Substitutions in a minibinder against a YfiR family protein

The target is a YfiR family protein from a Pseudomonadota bacterium.

Target sequence: MEPKLKAAFIYNFAKFVEWTPIDSNNNSSQPFVIGILGTDPIVKELMAIEGKPIKGRNLILKPLSNIKEINDCKVVFISASEKNNLIHILNAVKNKEILTISDMNDFVENGGIIGFVRVENKIRFDINLKTAEDSHLKIRSDLLTLARKIKN

Starting minibinder sequence: MSLIEEFLRRVRELRRRGIIGAAEYRRYKRYIFEFYRLFKRVRRRGDRNLIIELIRRFARRGDDFFFLLFLLFFQEEFEEEEEEEEEEQ

A model of the two together, with the target as the first chain:
């Protein structure tokens, strides 16, 4: 199922992204939080990988009931159900060290960092490198080579 | 063009561009040839459980970058394996 594949990509994308040194100080007692805004089948698949190690931390999934909760997150998945709230959400994460991911149409064009796209019945992804840099996130160059498109 | 030919073309391109080194190039080729050879044999038998076992085995043999490449090229095979686990009663 496509949600399982997207969840696998999200978990593995995190391995290729670097947050600032505060989070790299080997504090494994702090969780690696993936927030979810909106309703999406991916929640079940991300719940299945809770507790897995990532960046020296244990992965925790957090369905978000309001936008202020994003400050706990390293990754925020924004459901297509939040399409009408996208600008508000992206303003709330602006310049914060939060990796935003979505399968919403035109996500990276609108200021999201990683957007899933479907090409010839396969899932691919685009990356907004400028937004990642503005968010103080470093994306490994080998991940960038796998992107369908890089927005600068 | 077959999926393995497309995979090998991409791996050759990555080597040419210097994204992966000679060691990674040789390992990735070996892993995908092993996977494909066994996958073809197992698929002919029609044993879905053995196919799923092969996918799990070969998805774990590579490094993180190999796994991303695998997900990009073998998405249907990966989804097949995950569907089997979800249908467990």
């Amino acid at each position: 199922m496509e949600p399982k594949l997207k969840a696998a990509f999200i978990y593995n994308f995190a391995k290729f992204v670097e947050w600032t040194p505060i989070d790299s100080n080997n504090n494994s007692s702090q969780p690696f939080v993936i927030g979810i805004l909106g309703t999406d089948p991916i929640v079940k698949e991300l719940m299945a990988i809770e507790g897995k190690p990532i960046k020296g931390r244990n992965l925790i999934l957090k369905p978000l009931s309001n936008i202020k909760e994003i400050n706990d997150c390293k990754v925020v998945f924004i459901s297509a159900s939040e399409k009408n709230n996208l600008i508000h959400i992206l303003n709330a994460v602006k310049n914060k060290e939060i990796l935003t991911i979505s399968d919403m149409n035109d996500f990276v064009e609108n200021g999201g960092i990683i957007g899933f796209v479907r090409v010839e019945n396969k899932i691919r992804f685009d990356i907004n490198l400028k937004t990642a840099e503005d968010s103080h996130l470093k994306i490994r160059s080998d991940l960038l080579t796998l992107a369908r498109k890089i927005k600068n | 063009m077959s999926l393995i030919e497309e995979f090998l073309r991409r791996v050759r391109e990555l080597r040419r561009r210097g994204i992966i080194g000679a060691a990674e190039y040789r390992r990735y080729k070996r892993y995908i040839f092993e996977f494909y050879r066994l996958f073809k044999r197992v698929r002919r038998r029609g044993d879905r459980n053995l196919i799923i076992e092969l996918i799990r085995r070969f998805a774990r043999r590579g490094d993180d970058f190999f796994f991303l490449l695998f997900l990009l090229f073998f998405q249907e095979e990966f989804e097949e394996e995950e569907e089997e686990e979800e249908e467990e009663q």

All structures and binding outcomes here come from computation, not from experiments.

1. What happens when the binder changes Phe67 to Met and Leu68 to Lys? Result: Predicted affinity decreases sharply, so the starting design remains the parent, the best design so far. In the binder's fourth helix, Leu68 lies against target Phe9, Asn12, Phe16 and Leu146, and Phe67 touches target Asn12. The new design binds in a different pose, with Met67 making no lasting contact and Lys68 near the target's like-charged Lys15. A charge probably suits this largely nonpolar patch poorly, although the two substitutions are not tested separately.

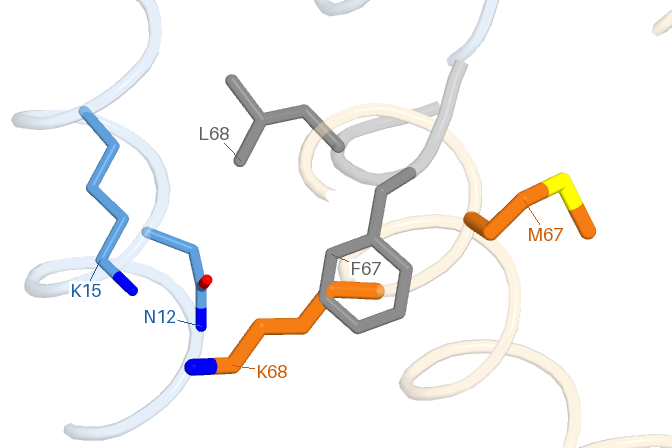
Leu68 to Lys and Phe67 to Met near target Asn12 and Lys15, with the parent overlaid on the new pose; old side chains are gray, new ones orange and target residues blue. These views use one predicted model apiece and draw its polar contacts as dashes; the discussion ignores those that don't recur across predictions.

2. How does the binder fare with Leu68 to Tyr and Glu86 to Asn? Result: This pair is expected to reduce affinity greatly. The parent has Leu68 in the nonpolar patch and a salt bridge from Glu86 to target Lys4. The new design cannot be placed reliably on the target, so its contacts offer no explanation. Tyrosine may be too bulky or polar here, but removing the charge at position 86 could also matter.

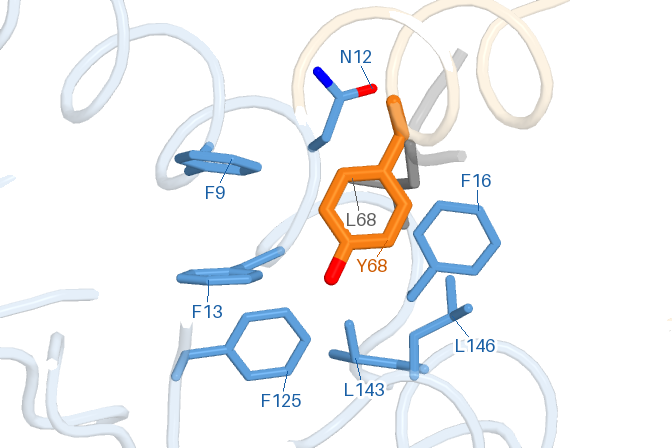
Leu68 to Tyr, with target residues including Phe9, Phe13, Phe16 and Leu146.

3. What does Phe65 to Val do in the fourth helix? Result: Predicted affinity is essentially unchanged, and the parent stays. Valine keeps phenylalanine's contacts with target Phe16 and Asp142 but no longer reaches Leu146, while several contacts elsewhere come and go. A smaller nonpolar side chain appears sufficient.

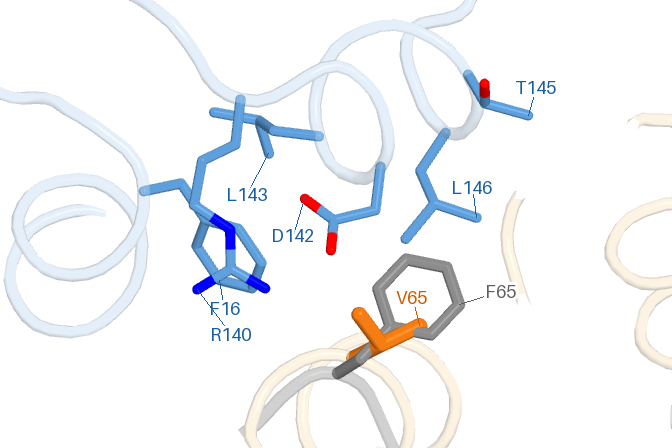
Phe65 to Val, with target residues including Phe16, Asp142 and Leu146.

4. What follows from Leu71 to Met, in the same helix? Result: Predicted affinity increases, and this design becomes the parent. Leucine touches target Leu5, Ala8 and Phe9, whereas methionine touches Leu5 and Phe9. The salt bridge from binder Glu82 to target Lys4 also disappears. These contacts do not explain the gain, though flexible methionine may fit the nonpolar surface more comfortably.

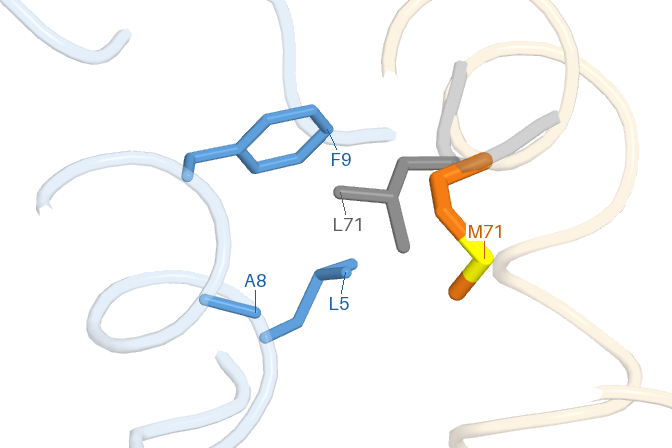
Leu71 to Met beside target Leu5, Ala8 and Phe9.

5. What is the effect of Phe65 to Thr together with Leu68 to Lys? Result: A large decrease in predicted affinity follows. The binder adopts another pose, in which Thr65 meets target Lys15 and Phe16 and lacks phenylalanine's contacts with Asp142 and Leu146. Lys68 again gives up leucine's packing and sits near target Lys15. The resemblance to design 1 casts suspicion on the new lysine, though neither design isolates it.

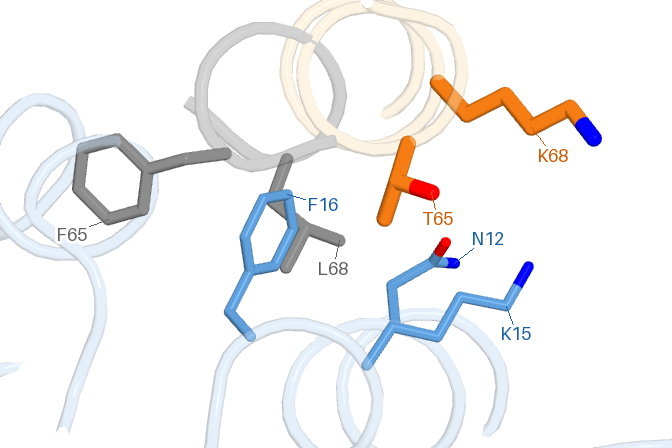
Phe65 to Thr and Leu68 to Lys near target Asn12, Lys15 and Phe16, with the parent overlaid on the new pose.

6. How do Arg10 to Leu and Phe65 to Gly affect the design? Result: They are expected to reduce affinity substantially. Arg10, in the binder's first helix, hydrogen bonds to the backbone of target Thr145, while Leu10 only grazes Leu146. Gly65 keeps just a trace of phenylalanine's contact with target Phe16, Asp142 and Leu146, and binder Met71 leaves target Leu5. Glycine may leave a gap and loosen its helix, but either substitution could contribute.

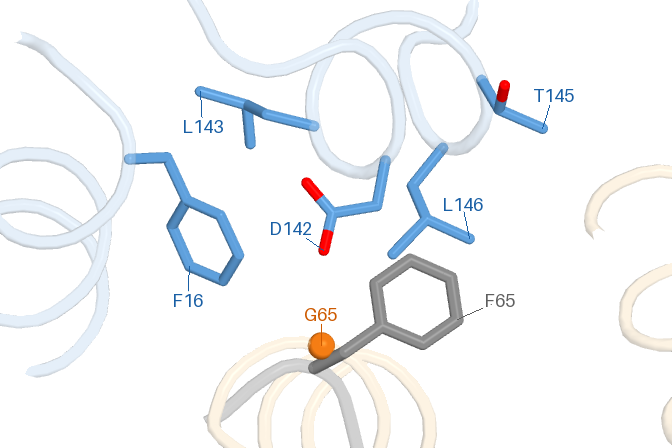
Phe65 to Gly, with target residues including Phe16, Asp142 and Leu146.

7. What comes of Phe58 to Ile, in the binder's third helix? Result: Predicted affinity stays about level, and the substitution is not kept. Neither side chain makes sustained contact with the target, which probably explains the tolerance. A backbone hydrogen bond from binder Phe73 to target Lys122 appears without evident benefit.

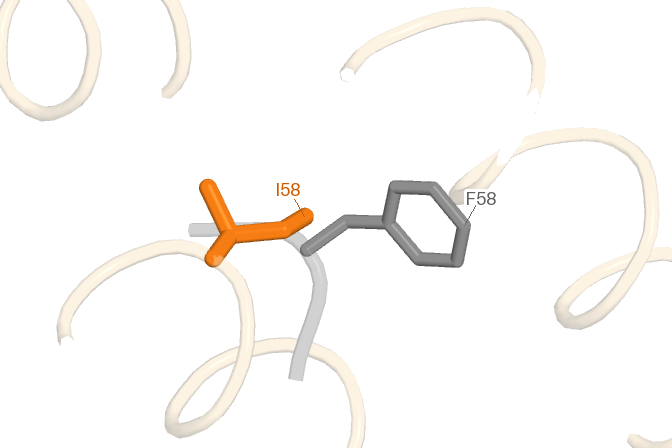
Phe58 to Ile, with no target residue near enough to draw.

8. What happens with Arg10 to Tyr and Leu72 to Lys? Result: Predicted affinity decreases. Tyr10 trades arginine's hydrogen bond to the target Thr145 backbone for contact with Leu146. In the fourth helix, Leu72 rests against target Phe9 and Leu146, whereas Lys72 loses that packing and lies near the positive target Arg124. Lost nonpolar contact and charge repulsion are plausible causes, with tyrosine's share unknown.

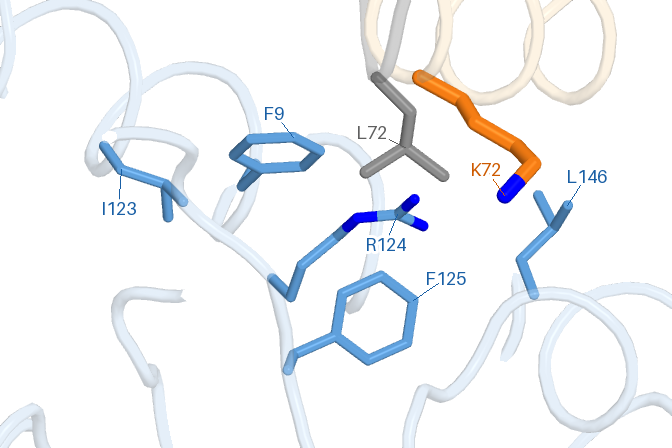
Leu72 to Lys, with target residues including Phe9, Arg124 and Leu146.

9. How does the binder respond to Arg9 to Ala and Phe78 to Asn? Result: The pair is expected to enhance affinity, and this design becomes the parent, retaining Met71. Binder position 9 has no stable target contact before or after, and Asn78 gives up phenylalanine's contact with target Leu5. The pose shifts, however, and the first helix engages further: Glu6 forms a salt bridge with target Arg124, Phe7 meets target Leu146, and Arg10 lies against target Thr145. These gains may outweigh the losses, which include binder Ile19 leaving target Thr145 and binder Phe65 leaving target Phe16. Neither substitution can be credited alone.

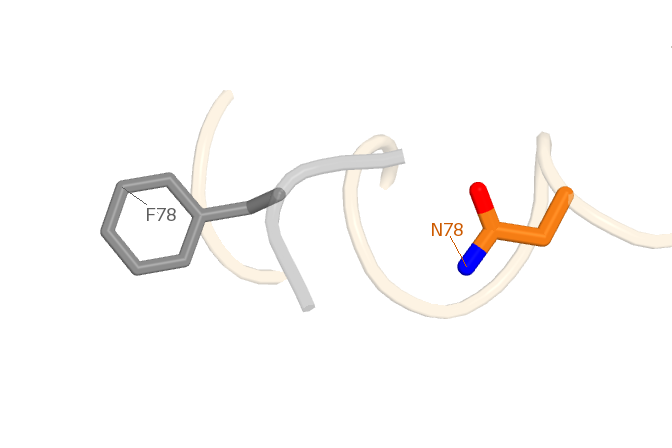
Phe78 to Asn, with the parent overlaid on the new pose and no target residue near enough to draw.

10. What do Tyr28 to Trp and Glu76 to Ile do together? Result: Predicted affinity decreases steeply. Tyr28, in the binder's second helix, packs against and hydrogen bonds to target Ser141 and Asp142. Tryptophan keeps only the packing against Asp142. Ile76 scarcely reaches target Lys122, which Glu76 contacts. Both substitutions weaken contact with polar partners, and a new hydrogen bond from binder Glu24 to target Ser141 apparently cannot compensate.

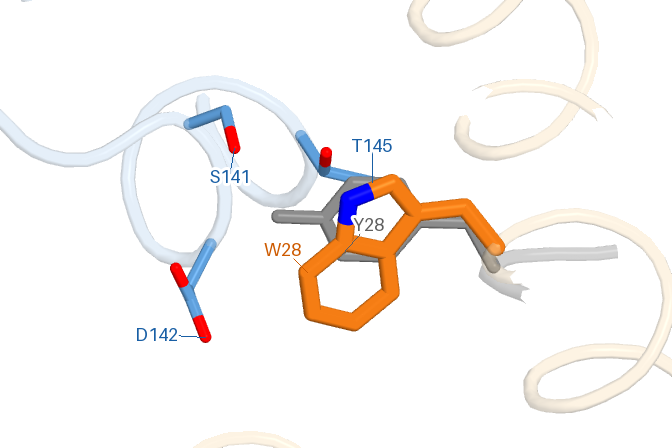
Tyr28 to Trp beside target Ser141, Asp142 and Thr145.

11. What is the outcome of Val11 to Thr with Met71 to Trp? Result: Little change in affinity is expected, and the parent stays. Either side chain at position 11 merely brushes target Thr145. Met71 touches target Leu5, Ala8 and Phe9 in the current parent, while Trp71 touches only Leu5. Gains elsewhere, including a salt bridge from binder Asp64 to target Arg140, may offset the losses.

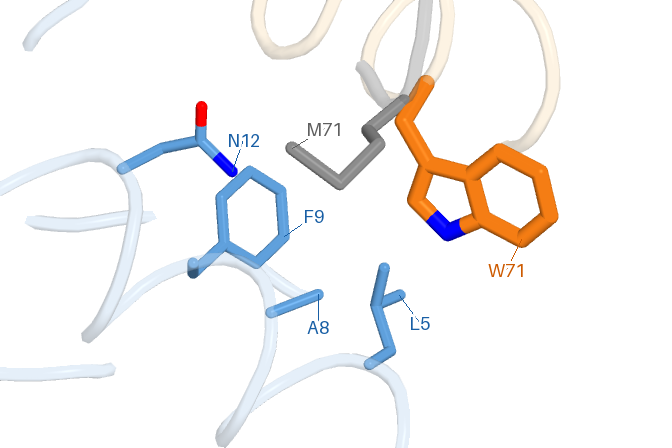
Met71 to Trp, with target Leu5, Ala8, Phe9 and Asn12.

12. How does Asp64 to Leu play out in the fourth helix? Result: It is expected to reduce affinity. Both side chains lie against target Lys15 and Phe16, but only aspartate forms a salt bridge with Lys15. Because this is a single substitution and the packing persists, the lost charge pairing is the likely cause.

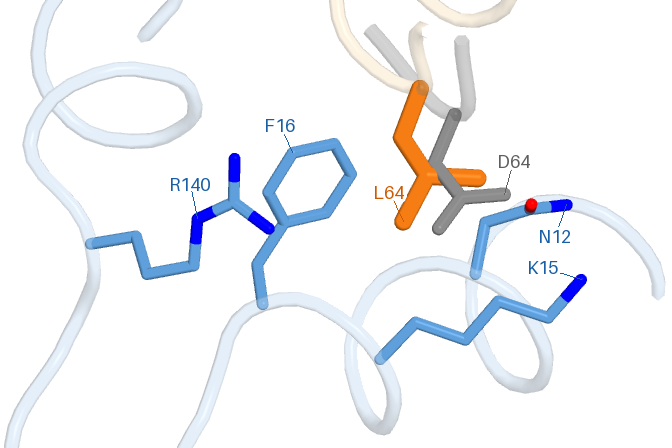
Asp64 to Leu, with target Asn12, Lys15, Phe16 and Arg140.

13. What does Arg10 to Asn do on its own? Result: Predicted affinity is about the same, so arginine stays. Arg10 contacts target Thr145 and Ile150 and hydrogen bonds to the backbone of Ala147 and Arg148. The shorter asparagine still touches Thr145 and bonds to the backbone of Thr145 and Ala147. This suggests that a neutral hydrogen bond donor can serve in place of the positive charge.

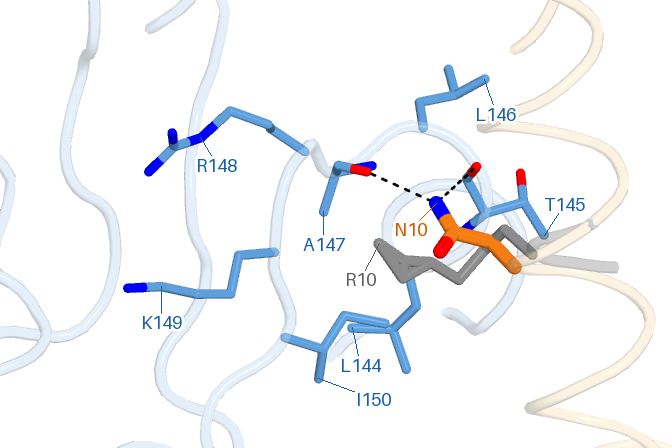
Arg10 to Asn alongside target residues Leu144 through Ile150.

14. What follows from Glu79 to Asp, in the fourth helix? Result: No appreciable change in affinity is predicted, and the parent is retained. Glu79 lies against target Lys122 and forms a salt bridge with it, whereas the shorter aspartate has no persistent contact. This bridge seems to contribute little, perhaps because water competes for both charges.

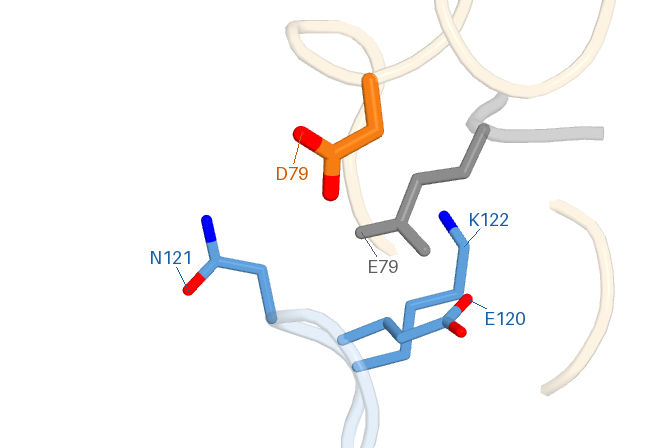
Glu79 to Asp, with target Glu120, Asn121 and Lys122 and the parent overlaid on the new pose.

15. How does the design fare with Phe7 to Met and Phe65 to Met? Result: Predicted affinity holds roughly steady, and neither substitution is carried forward. Met7 preserves the contact with target Leu146, and Met65 those with Asp142 and Leu146. Binder Asp64 switches its salt bridge from target Lys15 to Arg140. Neither substituted position appears to require an aromatic ring.

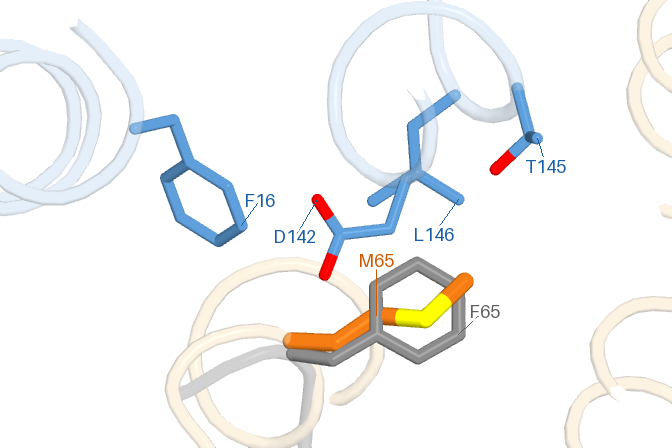
Phe65 to Met, with target Phe16, Asp142, Thr145 and Leu146.

16. What happens when Arg10 to Glu accompanies Phe67 to Lys? Result: The combination is expected to reduce affinity greatly. Glu10 loses arginine's packing and backbone hydrogen bonds, as might be expected of a carboxylate, which cannot donate such bonds. Lys67 contacts target Asn12 more fully than phenylalanine does, but brings a positive charge near target Lys15. The pose shifts, and binder Glu6, Phe7 and Leu14 lose their respective contacts with target Arg124, Leu146 and Leu144. Either new charge could be responsible.

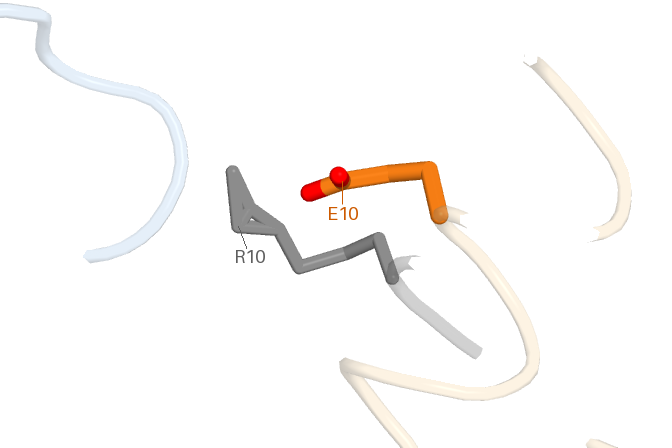
Arg10 to Glu, with the parent overlaid on the new pose and no target residue near enough to draw.

17. What is the effect of Leu3 to Trp, early in the first helix? Result: Predicted affinity decreases. Leucine rests against target Arg124, while tryptophan finds no regular partner on the target. The large ring may not fit where leucine does, and new contacts from binder Phe7, Val11 and Tyr28 to target Thr145 apparently do not make up for it.

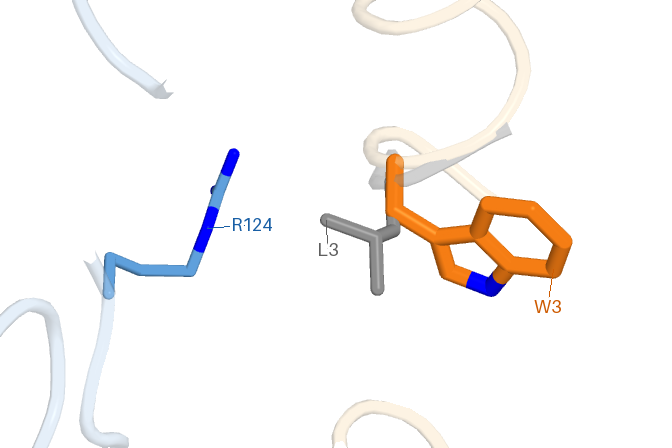
Leu3 to Trp, with target Arg124.

18. What comes of Phe7 to Trp, one turn along that helix? Result: Affinity is expected to remain similar, and the parent stays. Tryptophan keeps the contact with target Leu146 and adds packing and a hydrogen bond with Thr145. Binder Arg10 meanwhile gains packing against target Ala147 but loses its hydrogen bond to that residue's backbone. There seems to be room for a larger ring, without a net advantage.

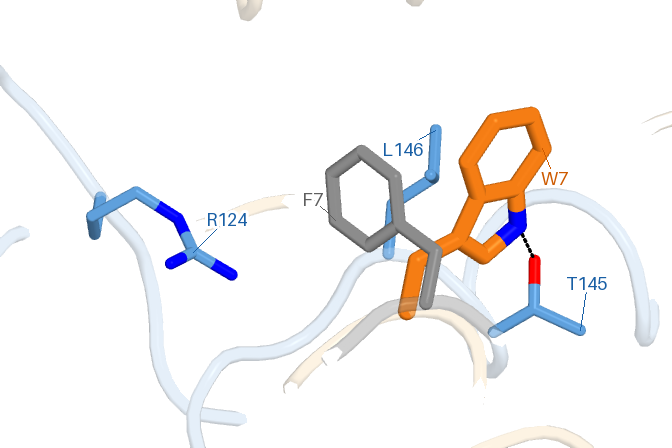
Phe7 to Trp, with target Arg124, Thr145 and Leu146.

The best design overall is design 9, which carries Arg9 to Ala, Leu71 to Met and Phe78 to Asn. Its predicted affinity is much higher than that of the starting design, and its interface is modelled with confidence.

Final sequence: MSLIEEFLARVRELRRRGIIGAAEYRRYKRYIFEFYRLFKRVRRRGDRNLIIELIRRFARRGDDFFFLLFMLFFQEENEEEEEEEEEEQ

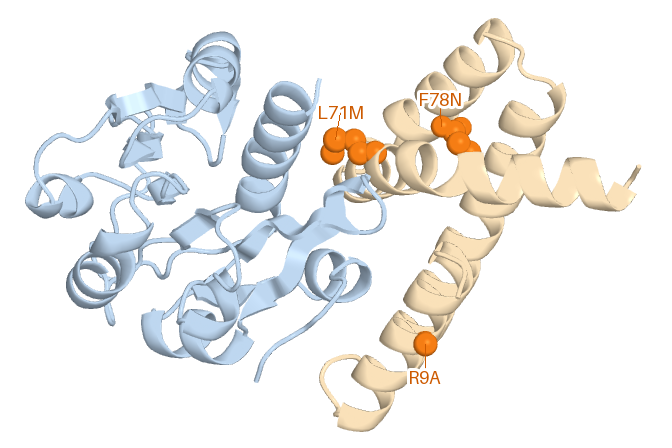
The whole final complex, with the target pale blue, the binder pale orange and the side chains that differ from the start as orange spheres.

What does this target want from a binder? The predictions favor a nonpolar face on the fourth helix, set against target Leu5, Ala8, Phe9, Phe16 and Leu146. On the binder, that means leucine at 68 and 72, methionine in preference to leucine at 71, and a nonpolar side chain at 65, where phenylalanine, valine and methionine all serve. Beside this face, they favor aspartate at 64, within reach of target Lys15 or Arg140.

The predictions also favor a first helix that engages target Arg124 and the stretch from Leu144 to Ile150. Here the binder does well with leucine at 3, glutamate at 6, a sizeable nonpolar side chain at 7, and a hydrogen bond donor such as arginine or asparagine at 10. Binder Tyr28 adds hydrogen bonds to target Ser141 and Asp142, while the contacts of binder Phe78 and Glu79 appear dispensable.

The clearest things to avoid are leucine at 64 and tryptophan at 3, each of which lowers predicted affinity alone. Paired substitutions also argue, less directly, against lysine at 67, 68 or 72 near the target's Lys15 and Arg124, and against tyrosine at 68, glycine at 65, and losing the hydrogen bonds made from positions 10 and 28.